# A minibinder for a DUF1428 domain-containing protein

The target is a DUF1428 domain-containing protein from Rhodobacterales.

Target sequence: MDFIDCMLAPVDATRLDAYKDFAAKVDAAFIKHGALEVVDCLAEDVPDGEVTSLPKAVALKEGEVVGFAWIRWPSREVRDAAYEKVFSEDPSLNEFPFDGKRMIFGGFTPIVDLMAN

Starting minibinder: MKTEAERKRDEIERMVRIAREAREAVGGSDEFFDRPMFQMWLASQERKMKEELGITVEEFLALVKQ

Predicted complex (target, then binder):
């Protein structure tokens, strides 16, 4: 059963090029270790919200933008093993430039999984 | 022959070593614990720690910091 990870992060708007460069390296490592698909994005049209919103969820500060990523895995087992490998394989990836304290991360089981032709 | 308790202890020690080595590779500061890749790894291991190893994230972090 496919498994989906979702990540939201606050990204310093003065460091978007560094964020993109590190995201490419990390996402390639996830693919190397068994991810089927990775999509990594920066906010373009994200509402501020009243009760809640993506900016509020990551405690977004002035001068930051929301980053959003998701990963499709072929199983939870492949996913769980991959995080350890990606974390330990290249210590330089720990320089990924965003605040990990405010990152939101979670894993999901698809309940509807449709694809257009 | 390892007991279940010995296997759990060995796995905890292995995970602690991985975290310590990663921390040393970036200079050993407490800022390491706030870095995204460590936080993602830690989050991905949380169920294993609680359900299989019988250790909380807080207890694990204390071991890494020793």

Every structure here is a computed model, and every verdict of stronger or weaker comes from predicted interface quality, not from a measured affinity; whether any of these designs really binds is unknown.

## Helix 1 and the loop after helix 2

D34V with P36D vs. the running best, here the starting design: predicted weaker. The starting design stays. Its Asp34, in helix 2, shares a backbone-to-backbone hydrogen bond with the target's Gly100 and lies against Lys101, while Pro36, at the start of helix 3, touches Phe98 and Gly100. Neither new side chain is placed with confidence, so the contacts explain little. One possible reason is that Val34 gives up a negative charge beside Lys101.

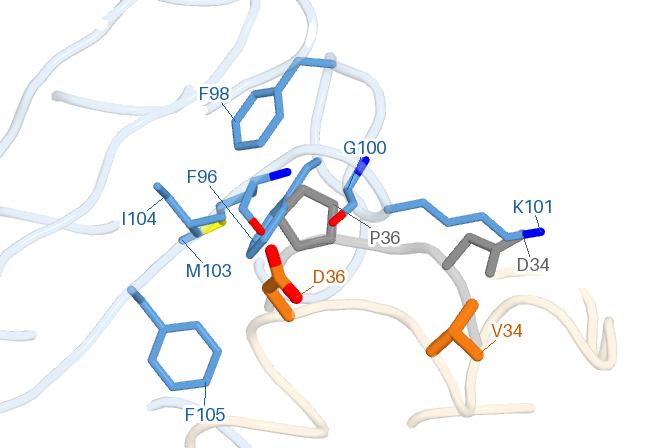
D34V and P36D, with target residues Phe96, Phe98, Gly100, Lys101, Met103, Ile104 and Phe105; old side chains are gray, new ones orange and the target's residues blue. Here and below, any dashes link polar atoms that lie close in one sampled model; the text goes by what most predictions agree on, which may be fewer bonds.

With A22V and E24A, binding comes out stronger than for the running best, as a prediction, and this candidate becomes the new running best. Both positions are in helix 1. Ala22 touches only the target's Phe87; Val22 reaches Phe87, Ser88 and Pro91, and the binder's Val26 also gains Pro91. Position 24 has no steady target contact before or after. The likelier contributor is therefore the larger hydrophobic side chain at 22, though the two mutations aren't separated.

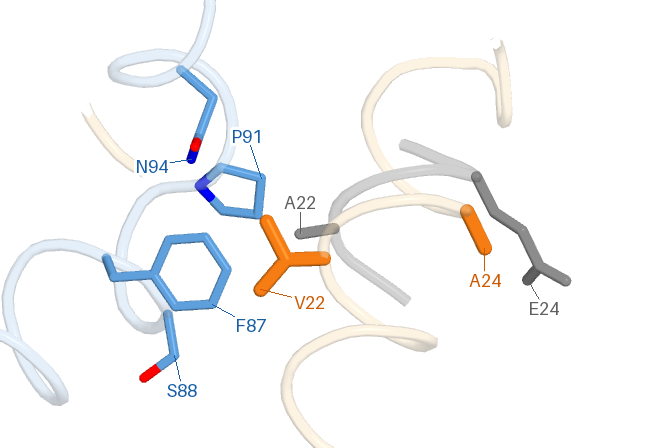
A22V and E24A, with target residues Phe87, Ser88, Pro91 and Asn94.

The next candidate takes position 22 back to alanine and changes the loop: V22A with R35K. The predicted effect on target engagement is reduced relative to the running best, which is kept. Ala22 retains Phe87 but loses Ser88 and Pro91. Lys35 does better on paper than Arg35, which has only marginal contacts here: it rests on Asn94 and forms a salt bridge with Glu95. Pro36 also gains Phe96. Those gains don't offset the loss, which probably reflects the smaller hydrophobic surface at 22.

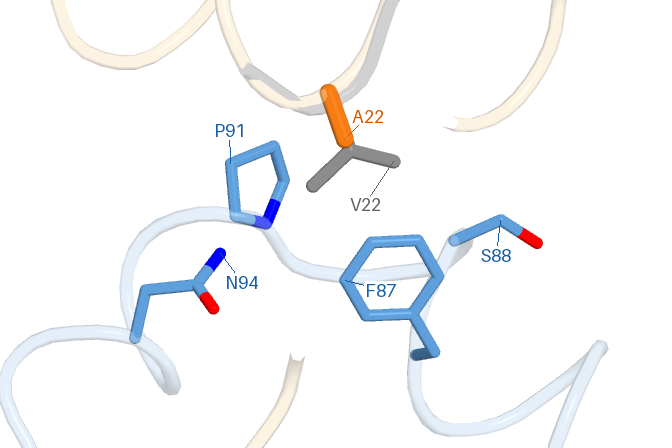
V22A, with target residues Phe87, Ser88, Pro91 and Asn94.

## Helix 3 and the end of helix 2

A43F and M49L vs. the running best: predicted stronger. The pair is carried forward as the new running best. Both positions are in helix 3. Residue 43 meets the target's Phe105 as alanine and still does as phenylalanine, now with a large aromatic ring that may cover it better. Position 49 has no steady target contact in either form. Elsewhere, Val22 gains Asn94, the binder's Val26 gains Glu95 and Met37 gains Val86, while Asp34 loses its backbone hydrogen bond with Gly100.

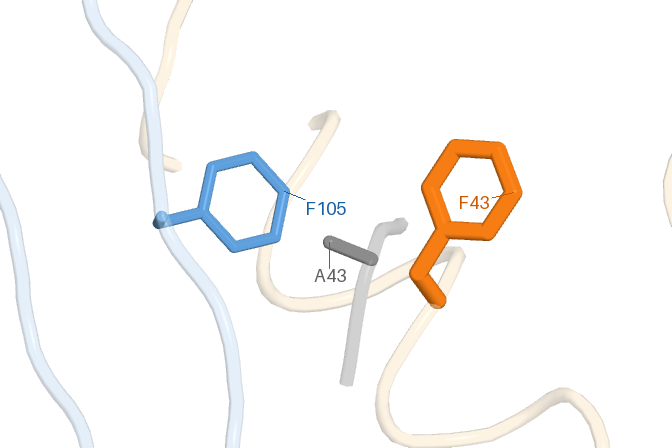
A43F, with target residue Phe105.

With F32D and D34L, both in helix 2, binding comes out far weaker than for the running best, by prediction, and the pair is dropped. Phe32 sits against the target's Phe87; Asp32 has no steady contact. Asp34 touches Lys101 and forms a salt bridge with it, whereas Leu34 keeps only the touch. The candidate thus loses an aromatic contact and a charge pairing together, a plausible reason for the large drop, with neither loss isolated.

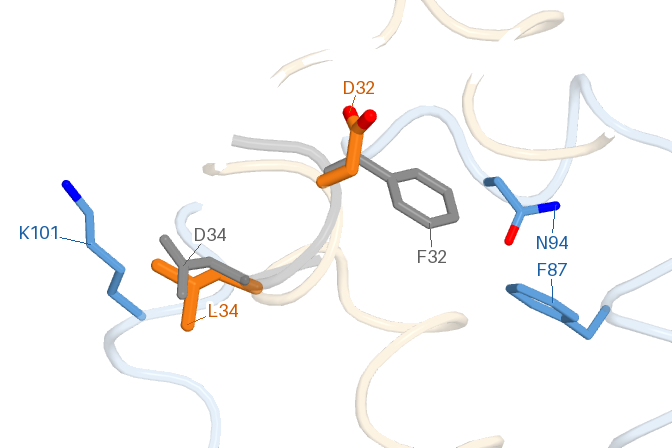
F32D and D34L, with target residues Phe87, Asn94 and Lys101.

The candidate with D34S and R47Q shows a predicted effect on target engagement that is reduced relative to the running best, so it isn't kept. Ser34 still touches Lys101 and regains the backbone-to-backbone hydrogen bond with Gly100, but the salt bridge is gone. In helix 3, Arg47 lies near the target's Arg76, like charge beside like charge; Gln47 replaces that with a hydrogen bond to Arg76. This apparent improvement doesn't rescue the pair, perhaps because the lost charge pairing at Lys101 costs more.

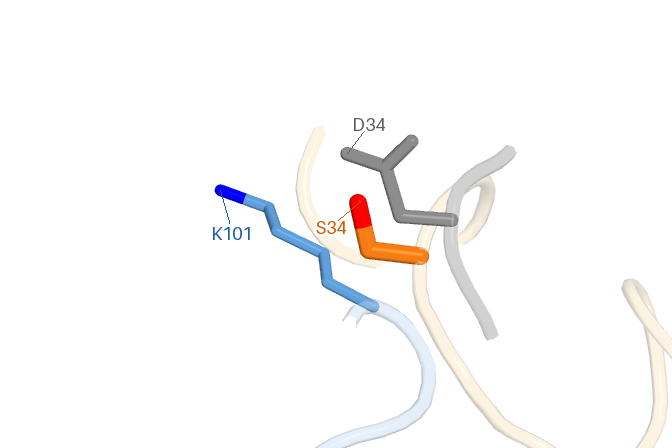
D34S, with target residue Lys101.

V22F and M37L vs. the running best: predicted much weaker. The running best stands. Phe22 keeps Phe87 and Asn94 but loses Ser88. In helix 3, Met37 touches the target's Val26, Val86, Phe87 and Asn94; Leu37 keeps only Phe87 of these and turns to Leu93 and Phe96. The binder's Val26 also loses Pro91 and Glu95. Phenylalanine may simply be too large for position 22, but the change at 37 clouds that reading.

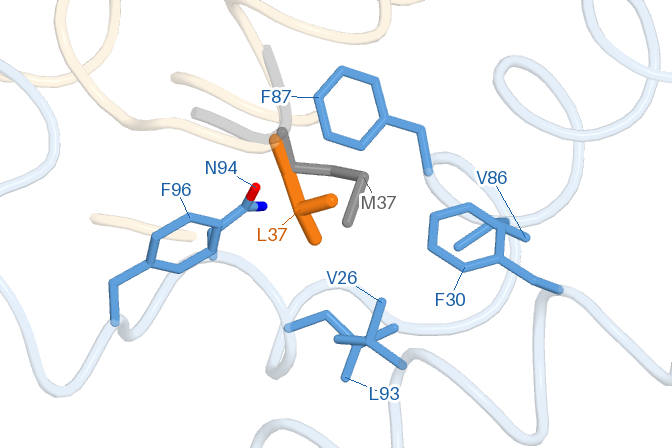
M37L, with target residues Val26, Phe30, Val86, Phe87, Leu93, Asn94 and Phe96.

## The helix 1 face toward Glu84 and Phe87

With I18K alone, binding comes out far weaker than for the running best, as modelled, and the mutation is discarded. Ile18 lies against the target's Glu84 and Phe87. Lys18 leaves both for Ser88, and the neighboring Ala19 picks up Phe87. Despite its positive charge, the lysine makes no salt bridge with Glu84. The likely cost is a hydrophobic side chain exchanged for a charged one beside Phe87.

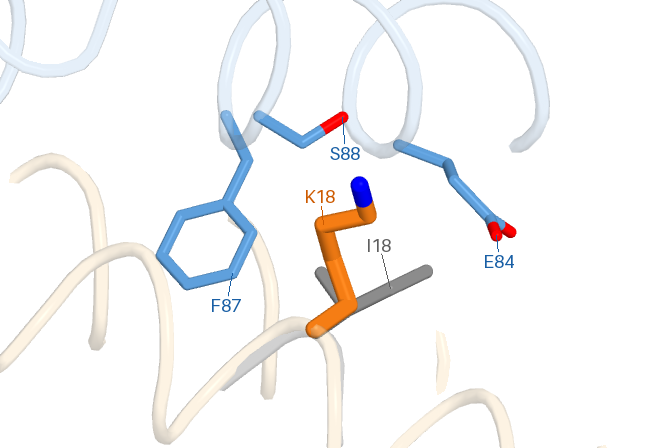
I18K, with target residues Glu84, Phe87 and Ser88.

The candidate with V22Y and D34Q has a predicted effect on target engagement that is greatly reduced relative to the running best, which remains in place. Tyr22 looks well connected: it touches Phe87, Pro91 and Asn94, and hydrogen-bonds to Asn94's side chain and to the backbone of Pro91 and Asn94. Yet Ala25 loses Pro91 and the binder's Val26 loses Glu95. Gln34 still touches Lys101 but, being uncharged, can't form the salt bridge, which may be part of the cost.

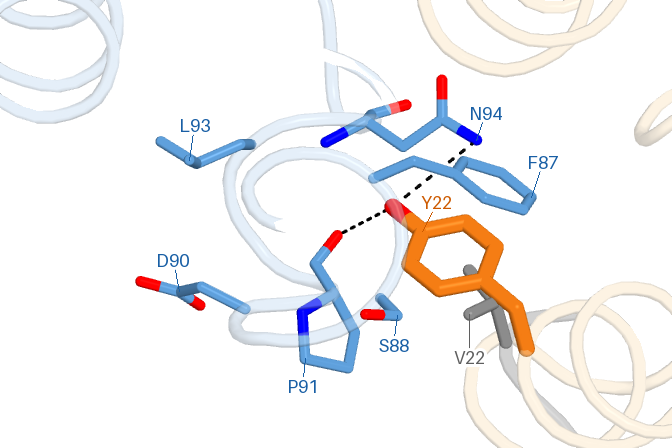
V22Y, with target residues Phe87, Ser88, Asp90, Pro91, Leu93 and Asn94.

I18L vs. the running best: predicted stronger. This single mutation is accepted, giving a new running best. Leu18 keeps Glu84 and exchanges Phe87 for Ser88, while Trp41 in helix 3 gains a hydrogen bond to Glu84. Isoleucine and leucine are equally large and both hydrophobic, so the benefit presumably comes from the different branching; the contacts themselves say little more.

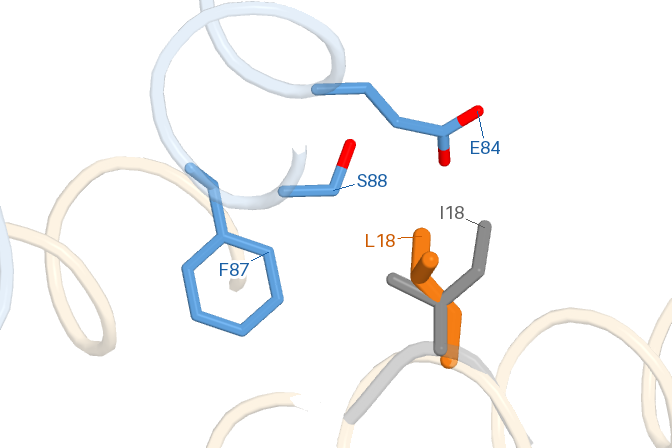
I18L, with target residues Glu84, Phe87 and Ser88.

With R14P and M37L, binding comes out far weaker than for the running best, again by prediction, and neither mutation is retained. Arg14 in helix 1 forms a salt bridge with the target's Glu84; Pro14 has no steady contact. Leu37 keeps Val26, Val86 and Asn94 on the target, adds Leu93 and loses Phe87. Trp41 loses its hydrogen bond to Glu84, and Gln45 loses one to the backbone of Asp80. Proline's poor fit within a helix may contribute to these scattered losses.

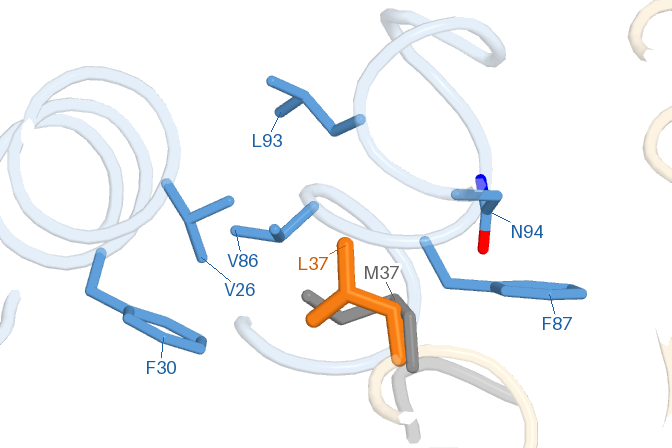
M37L, with target residues Val26, Phe30, Val86, Phe87, Leu93 and Asn94.

The candidate with V22F and P36I has a predicted effect on target engagement that is strongly reduced relative to the running best, and it goes no further. The binder's Phe22 touches Phe87, Ser88 and Pro91 but loses Asn94. Pro36 lies among the target's Phe96, Phe98, Gly100 and Met103; Ile36 keeps only Phe98, adds the target's Phe22 and forms a backbone-to-backbone hydrogen bond with Phe98. Isoleucine is hydrophobic too, so polarity can't explain the drop; the lost contacts around position 36 might.

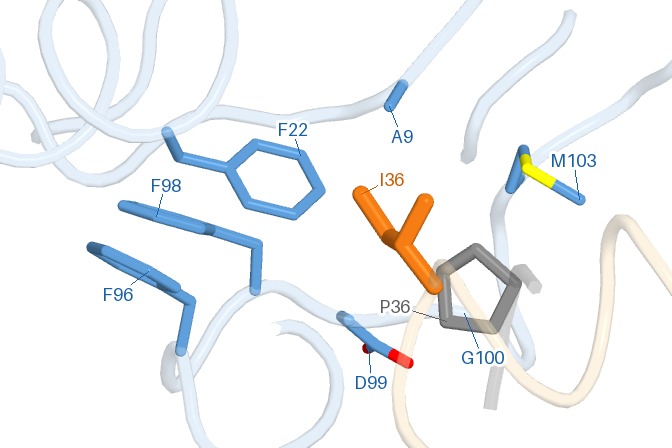
P36I, with target residues Ala9, Phe22, Phe96, Phe98, Asp99, Gly100 and Met103.

## The Pro91 edge and the helix 3 core

A25F and D34E vs. the running best: predicted much weaker. The running best is unchanged. In helix 1, Ala25 touches Pro91, and Phe25 adds Ser92. Glu34 keeps the negative charge and forms a salt bridge with Lys101, so lost charge isn't the problem here. Around them, Leu18 trades Glu84 for Phe87, Val22 loses Ser88 and the binder's Val26 loses Pro91. The bulk of Phe25 may disturb its neighbors, though the longer acid at 34 can't be excluded.

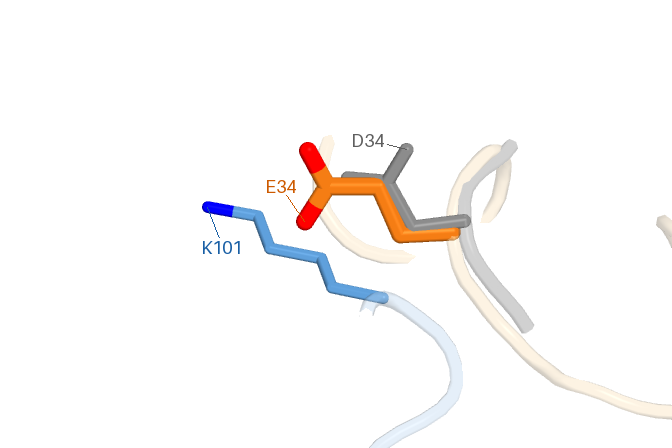
D34E, with target residue Lys101.

With L18P and F38I, binding comes out far weaker than for the running best, in the model's estimate, and both are set aside. Pro18 loses Glu84 and has only marginal contact with Phe87 and Ser88. In helix 3, Ile38 keeps Phe87 and adds Asn94. Phe32, however, loses both of those residues, and the binder's Val26 loses Pro91. A proline inside helix 1 is a likely culprit, but F38I isn't tested separately.

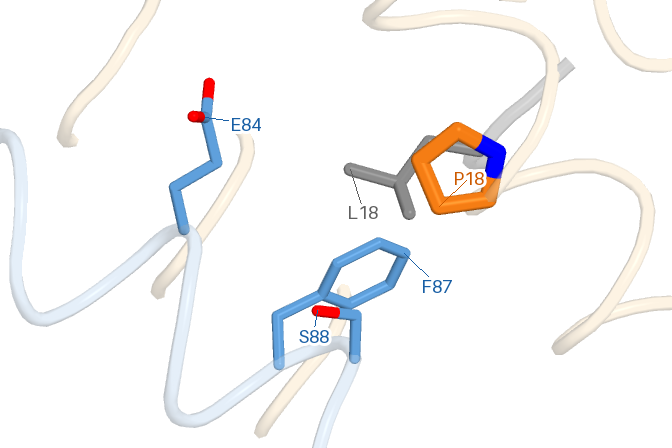
L18P, with target residues Glu84, Phe87 and Ser88.

The candidate with A25V and R47M shows a predicted effect on target engagement that is far below the running best, which holds its place. Val25 still touches Pro91, and Met47 still touches Arg76 without placing a like charge there. Met37 loses Phe87 and Gln39 loses Phe105. These modest changes don't explain so large a drop.

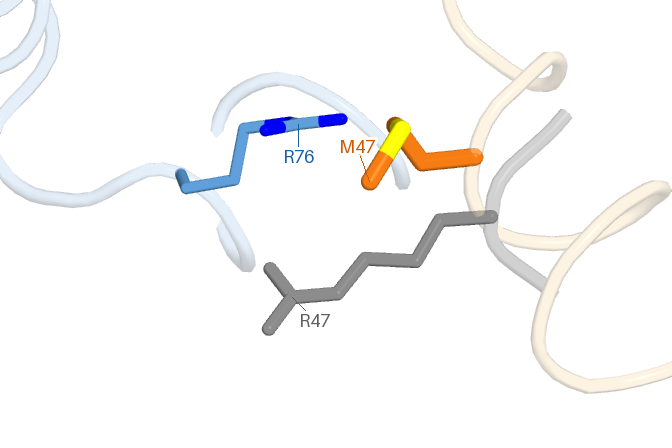
R47M, with target residue Arg76.

R35M and M37W vs. the running best: predicted much weaker. The mutations aren't adopted. Arg35 hydrogen-bonds to the backbone of Asn94; Met35 only touches that residue. Trp37 spreads across the target's Met7, Val26, Phe30, Val86, Phe87, Leu93, Asn94, Phe96 and Met103, with a hydrogen bond to the backbone of Leu93. Meanwhile Val22 and Phe32 lose Asn94, and the binder's Val26 loses Glu95. Tryptophan's size may gain contacts at its neighbors' expense.

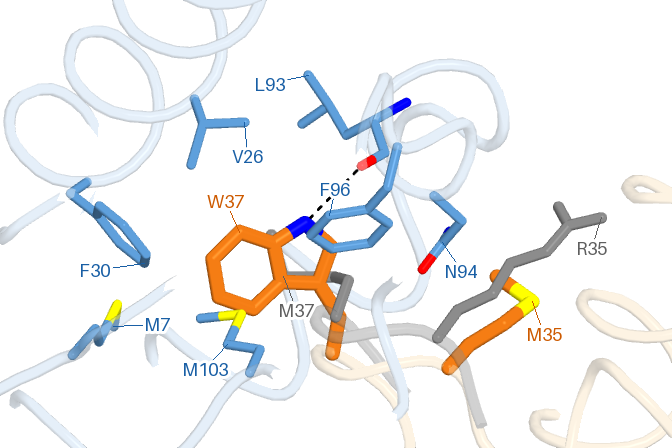
R35M and M37W, with target residues Met7, Val26, Phe30, Leu93, Asn94, Phe96 and Met103.

## The assembled interface

The overall best is the design carrying I18L, A22V, E24A, A43F and M49L. It is predicted to be far stronger than the starting design, with a confidently modelled interface.

Overall best sequence: MKTEAERKRDEIERMVRLAREVRAAVGGSDEFFDRPMFQMWLFSQERKLKEELGITVEEFLALVKQ

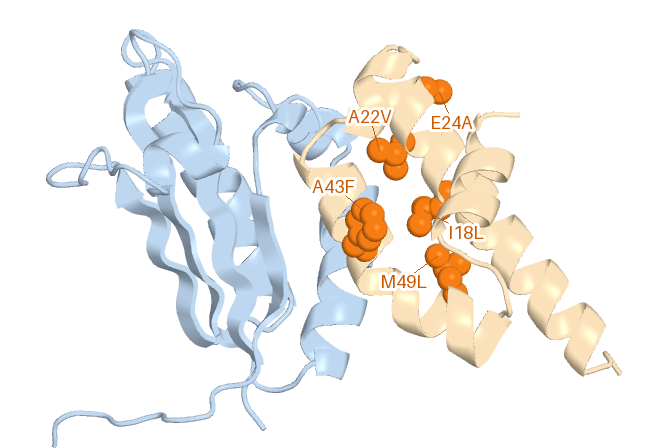
The whole final complex, with the target pale blue, the binder pale orange and the side chains that differ from the start as orange spheres.

## What this target wants from a binder

The predictions favor a mostly hydrophobic helical surface around the target's Phe87, bordered by a few charged contacts. Leucine suits position 18 better than isoleucine or lysine, each comparison made alone. Position 22 favors valine: alanine appears too small, and phenylalanine and tyrosine do worse, though always alongside another mutation. Phenylalanine at 43, facing Phe105, is favored with the same caution.

The predictions also favor keeping Arg14 near Glu84, Phe32 against Phe87, and Asp34 beside Lys101, where valine, leucine, serine, glutamine and even glutamate all come in weaker company. Ala25, Arg35, Pro36 and Met37 likewise outlast every replacement tried, although no test isolates them. Relieving the like charges at Arg47 and Arg76 brings no visible gain in the pairs tested.

What to avoid, on this evidence, is lysine at 18, probably proline within helix 1, and bulky side chains at 22, 25 or 37. Tyr22 and Trp37 carry the broader lesson: a residue can gain many contacts while the predicted interface as a whole gets worse.